User: The target is the chloroplast ATP synthase epsilon chain of Bigelowiella natans: MKLKVKIAIPGKVVWENEVDEVNIQTTTGKIGILPNHAPIIATVETSVLRMKSDESQNPILMVISDGYLSLEKNSIFIATDRCILEDNINASKLEEDYKTALERYNNAEKPGKKYIANKALKRINACYEILSYRNND

The starting binder is an antibody Fv: VH: QVELVQSGAEVKKPGESLKISCKGSGYTFNSYFIGWVRQAPGKGLEWMGIIILVVSATRYSPSFQGQVTISADKSISTAYLQWSSLKASDTAMYYCARIHLEGANLKADYWGQGTLVTVSS VL: DIALTQPASVSGSPGQSITISCTGTSSDSLKGDSVSWYQQHPGKAPKLMIYEVSKRPSGVSNRFSGSKSGNTASLTISGLQAEDEADYYCSSSDSVLFIIVFGGGTKLTVL

Predicted starting complex, target first:
């Protein structure tokens, strides 16, 4: 029995597959989902999405931004405004992007600008989390 | 077995430079971060800063920005804390800790034994 | 701008339960799951006892438990033993800014 996962940004499904386990950060805490879990509706936070397949020792990792998750009958739908697949993480640019986002965060005069900068910082930190996990030097 | 081993105690005079070390073993060094924590005699724990090993980037607590330099040599799994000019107020125990970033949380799950730095005339 | 307040000391007798509190300086300072607790025996390095409010690392006794209600986190030690006598620090982290804030510490005395 597997979970069918579909991840979408506005206008596009960016990832779709079957997995054995999903771990995701919600506004009320981290949740782990196995097949036959009760229905869920949750608001998700900008963070690392971690999924496992019984066929692999290495988890599937990507960055999702704020959004929502729904689960019914082993089908998981995640809607987010931004998804960064692991292969699209540009390690050589992350530190520059962090410094830019931090400057915007520190200089933000309005709550909306501060929220946007904070979300960008969270996405960049999630990228660092994935890179650190995958660095097997 | 995860282990962080720090360099030995130091006795220094004001104005001298110092570089202390923290060597990690028993785990994939670059998969974690190394943080530095100060504890003045009889006082609590103070966060100094962190190095993000995968990109060799550093972040400092505002209180320590410009006061110390954090660095690492990944080829020998070693992090460093460095002063260009010590002050008597730098007398403290200095700990390194392995920092795990997961979700919105930083945790210091393993600690070095500490390096006592004494700065006196 | 976050400071964490702990009582300077607490005491208990062997076999009893004690609770150490950790309160943030604003109503939002302990939001989320960023609370950790560290034990430090005299002359020794700190040891992680609780992370993410209530989770125990492998090898930490189930006599140690953590909880949070509003802006106050709590460490509870049940079945108090002499070796529990130590300093205890709570912490909160900001993974965006890479900052860990420690409480001032609580000295636990076992009578």

Where do they meet?

Model: Mainly along the target's helices. Heavy-chain (HC) CDR-H2 lies against target E95, Y98, Y128 and L131, CDR-H3 meets E129, and CDR-H1 reaches S132 and the loop residues N135 and N136. Light-chain (LC) CDR-L3 covers target Y98, L121, K122 and N125, while CDR-L2 approaches K30 on a strand. Numbering is sequential along each chain.

All structures and binding outcomes here are computed predictions, and none comes from an assay.

User: Say whether HC N30T raises predicted binding.

Model: It does, slightly, and this variant becomes the running best. In CDR-H1, asparagine grazes target S132 and N135, and threonine only grazes N135. Elsewhere, LC K55 no longer sits near the like-charged target K30, but the local contacts don't explain the gain.

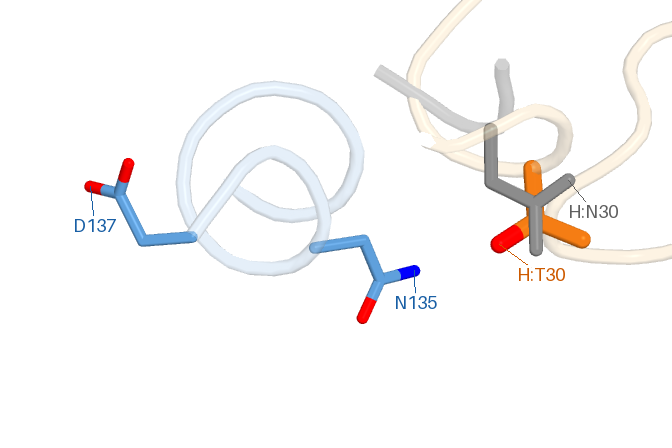
HC N30T beside target N135 and D137, with the old side chain gray, the new one orange and target residues blue. Only one of the repeated predictions is pictured each time, with dashes for its possible hydrogen bonds; the text goes by what most predictions agree on, which may be fewer bonds.

User: Give a verdict on HC I52L: tighter, looser, or the same?

Model: About the same in the prediction, so isoleucine stays. Both isomers rest against target Y128 from CDR-H2, which suggests that the ring accepts either branching pattern.

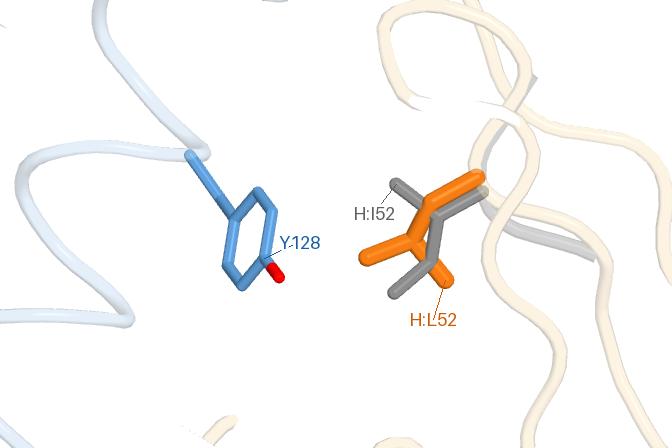
HC I52L beside target Y128.

User: How does HC E102R change expected affinity?

Model: Probably lowers it, so glutamate stays. This CDR-H3 residue only brushes target E129, whereas arginine brings a positive charge close to target R50. Repulsion is a plausible cause, and HC V54 also loses its packing against target L131.

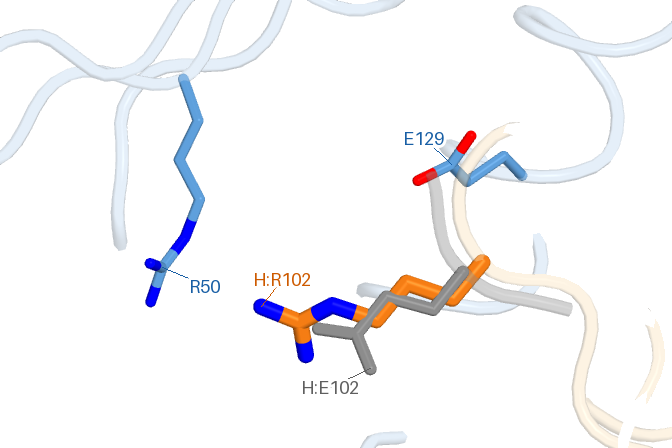
HC E102R with target R50 and E129.

User: Say whether HC G103D raises predicted binding.

Model: It does, and it joins the running best. Glycine offers only a backbone hydrogen bond from CDR-H3 to target E129. Aspartate keeps that, packs against target K30 and forms salt bridges with K30 and R50, while HC A104 gains its own backbone bond to target E129. These additions apparently outweigh placing a negative charge near that glutamate.

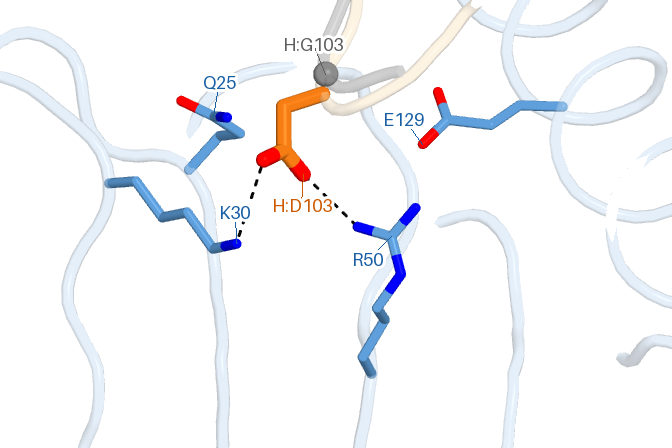
HC G103D among target Q25, K30, R50 and E129.

User: Is HC L101M tighter, looser, or the same?

Model: Looser, as modelled, so leucine stays. In CDR-H3 it lies against target Y128 and E129, while methionine meets N125 instead. The backbone bond from HC A104 to target E129 also disappears, so a weaker hold around E129 may be the cost.

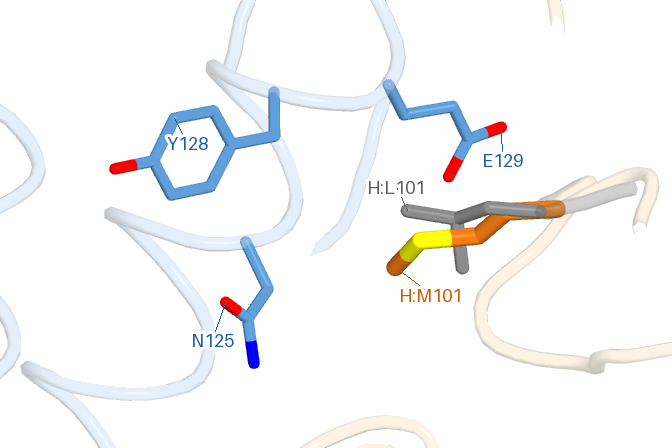
HC L101M with target N125, Y128 and E129.

User: How does HC V55Q change computed affinity?

Model: Probably leaves it unchanged, and valine is retained. Glutamine preserves this CDR-H2 position's contact with target Y128 and adds a hydrogen bond to the backbone of target A91. Neighbouring HC V54 loses contact with target L131, possibly cancelling the benefit.

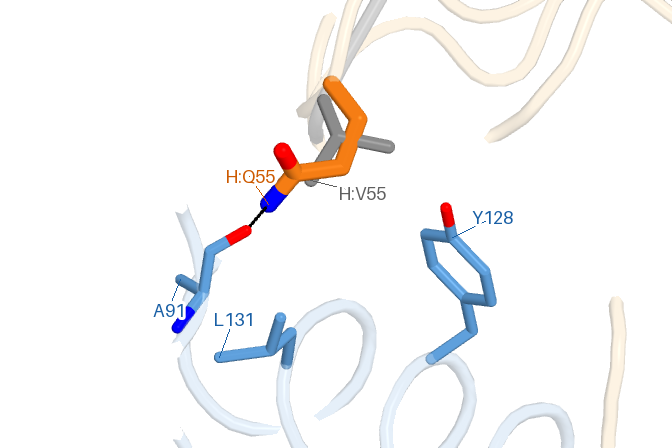
HC V55Q near target A91, Y128 and L131.

User: Does HC V55L raise predicted binding?

Model: It doesn't; binding is flat, and the running best stands. Leucine reaches target L94 as well as Y128, while CDR-H1 trades some hydrogen bonds for others. The extra hydrophobic contact brings no evident advantage over valine.

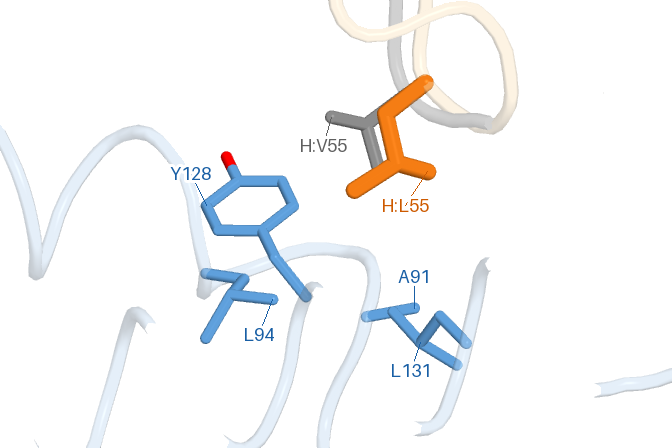
HC V55L near target A91, L94, Y128 and L131.

User: Give a verdict on HC L101H.

Model: Predicted to be looser, so it is dropped. The more polar histidine exchanges leucine's contacts with target Y128 and E129 for one with N125, and HC A104 loses its backbone bond to target E129. This repeats the methionine pattern, strengthening the inference that contact around E129 matters.

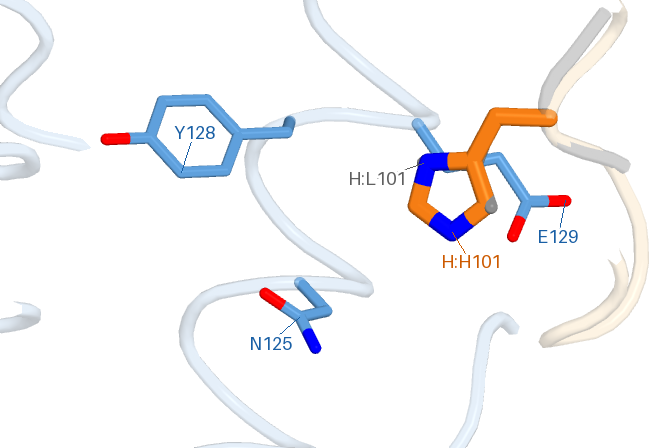
HC L101H with target N125, Y128 and E129.

User: How does HC A104L change expected affinity?

Model: Probably raises it, and the substitution is carried forward. Alanine contributes a backbone hydrogen bond to target E129. Leucine retains it and lays its larger side chain against target K122, N125 and A126, plausibly burying helix surface that a methyl group cannot reach from CDR-H3. HC R59 also gains a hydrogen bond to target Y98.

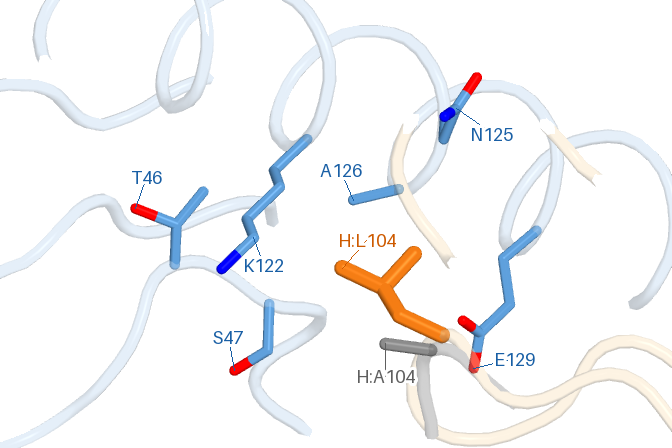
HC A104L among target T46, S47, K122, N125, A126 and E129.

User: Say whether LC V96T raises predicted binding.

Model: It doesn't; it lowers it, so valine stays in CDR-L3. Both residues touch target L121 and make backbone hydrogen bonds to Y98 and N125. Threonine even adds packing and a hydrogen bond with target N118, but that may not repay the cost of stripping water from its hydroxyl. LC K31 also comes close to the like-charged target K122.

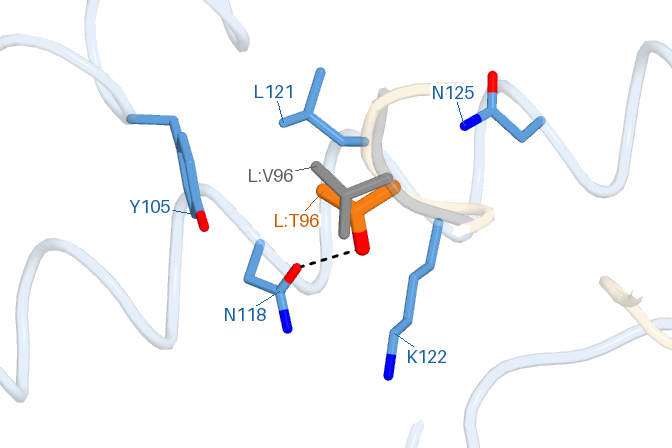
LC V96T among target Y105, N118, L121, K122 and N125.

User: And LC F98L: tighter, looser, or the same?

Model: Tighter by prediction, giving a new running best. Either side chain sits against target N125 from CDR-L3. Elsewhere, HC S31 gains a hydrogen bond to the backbone of target S132, and HC D103 loses its salt bridge to target R50. Leucine may fit more comfortably, though the contacts offer no clear explanation.

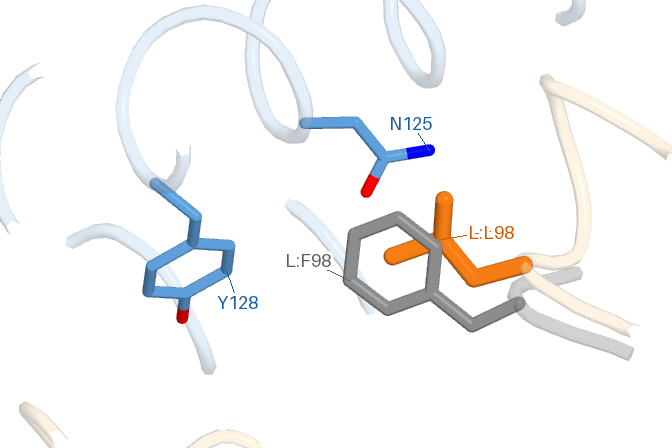
LC F98L beside target N125 and Y128.

User: What does LC L98R do to modelled affinity?

Model: Probably lowers it by a large margin, so leucine remains. Arginine leaves target N125 to form a salt bridge with E95 and lean on Y98, while HC T30 and S31 lose hydrogen bonds to target N135. HC R59 already occupies the patch at target E95, so a second arginine may be hard to accommodate there.

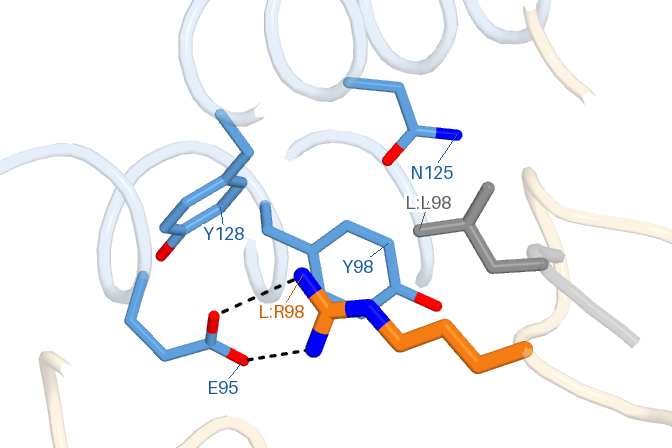
LC L98R with target E95, Y98, N125 and Y128.

User: Say whether HC L101F raises predicted binding.

Model: It doesn't; binding is flat, and leucine stays. In the running best, leucine packs against target E129. Phenylalanine keeps that contact while adding N125, which may be why it is tolerated where methionine and histidine, both losing E129, are not.

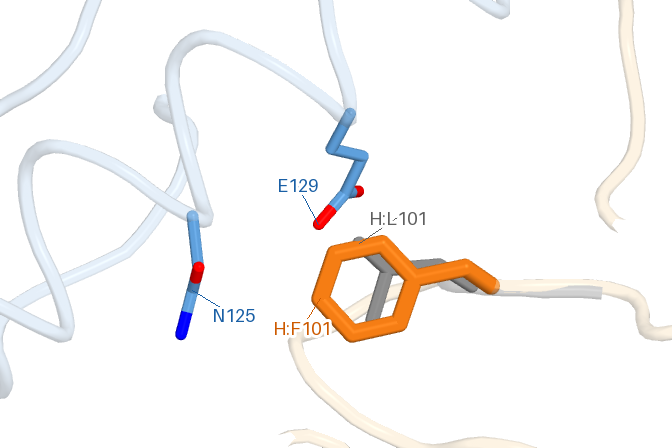
HC L101F beside target N125 and E129.

User: What is the verdict on HC E102F?

Model: The same computed binding, so it isn't kept. Glutamate only skims target K30 and E129, whereas phenylalanine lies against R50, and HC D103 loses its packing on target K30. Since a neutral ring is accepted, arginine's earlier penalty seems more likely to come from positive charge than from size.

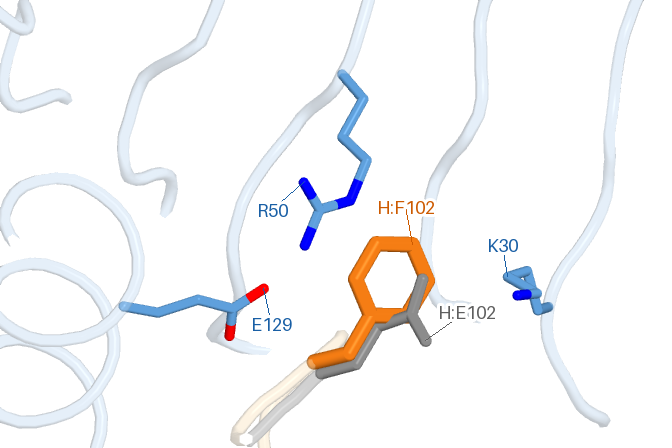
HC E102F with target K30, R50 and E129.

User: How does HC D103Y change expected affinity?

Model: Probably leaves it unchanged, so aspartate stays. Tyrosine gives up the salt bridge to target K30 but removes the like-charge pairing with E129 and keeps the backbone bond there. It spreads over target N23, Q25, K30 and R50 and hydrogen-bonds to R50. Broad packing can apparently stand in for charge pairing.

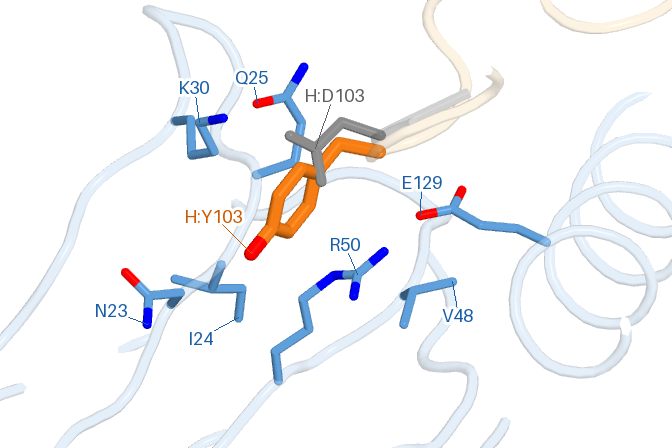
HC D103Y among target N23, Q25, K30, R50 and E129.

User: Does LC S95N raise predicted binding?

Model: It doesn't; binding is level, and serine remains. Both residues bond to target N125 through the CDR-L3 backbone, an interaction that needs no particular side chain. Asparagine's added contact with target K122 seems to contribute little.

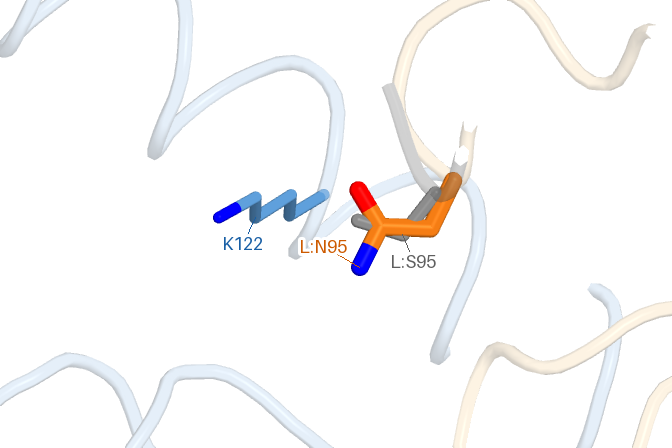
LC S95N beside target K122.

User: Give a verdict on HC T30Q: tighter, looser, or the same?

Model: The same, as modelled, so this step leaves threonine in place. In the running best it hydrogen-bonds to target N135, while glutamine makes only glancing contact with S132 and N135. HC S31 picks up contacts with target N136, which may compensate.

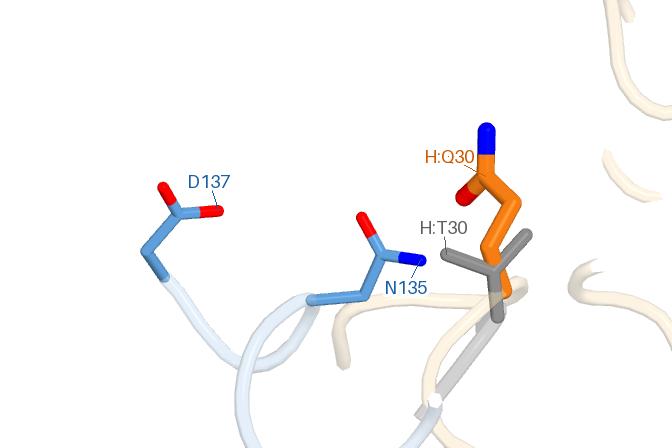
HC T30Q near target N135 and D137.

User: Which design is best overall?

Model: The one combining HC N30T/G103D/A104L with LC F98L: VH: QVELVQSGAEVKKPGESLKISCKGSGYTFTSYFIGWVRQAPGKGLEWMGIIILVVSATRYSPSFQGQVTISADKSISTAYLQWSSLKASDTAMYYCARIHLEDLNLKADYWGQGTLVTVSS VL: DIALTQPASVSGSPGQSITISCTGTSSDSLKGDSVSWYQQHPGKAPKLMIYEVSKRPSGVSNRFSGSKSGNTASLTISGLQAEDEADYYCSSSDSVLLIIVFGGGTKLTVL

It is predicted to bind far better than the start, and its interface is modelled with confidence.

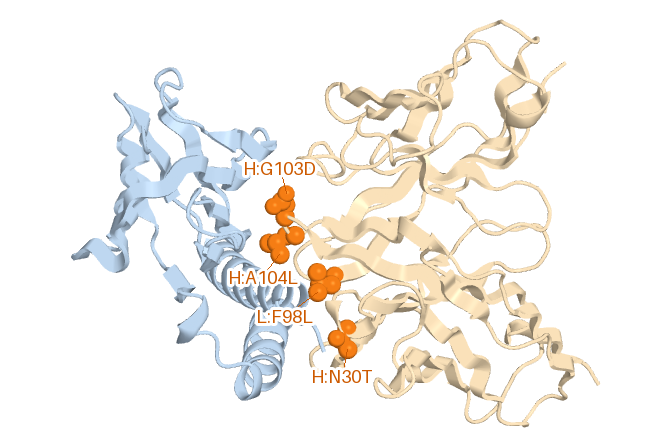
The whole final complex, with the target pale blue, the binder pale orange and side chains that differ from the start as orange spheres.

User: What does this target want from a binder?

Model: The predictions favor nonpolar side chains along the helix from target L121 to L131, anchored by backbone hydrogen bonds from HC D103 and L104 to target E129 and from LC S95 and V96 to target N125. They prefer leucine to alanine at HC 104, leucine to phenylalanine at LC 98, and valine at LC 96. HC 101 takes leucine or phenylalanine against target E129, and HC 103 suits a side chain that reaches target K30, either aspartate or tyrosine.

Around that core, HC I52 and V55 cover target Y128, HC V54 meets target L131, and HC R59 pairs with target E95. HC T30 and S31 hold the edge near target N135. The alternatives tried at HC 52, HC 55 and LC 95 make little difference.

The predictions argue against arginine at HC 102 and especially LC 98, methionine or histidine at HC 101, and threonine at LC 96. At both of those LC positions, they favor a compact hydrophobic residue even over one that adds a hydrogen bond or salt bridge.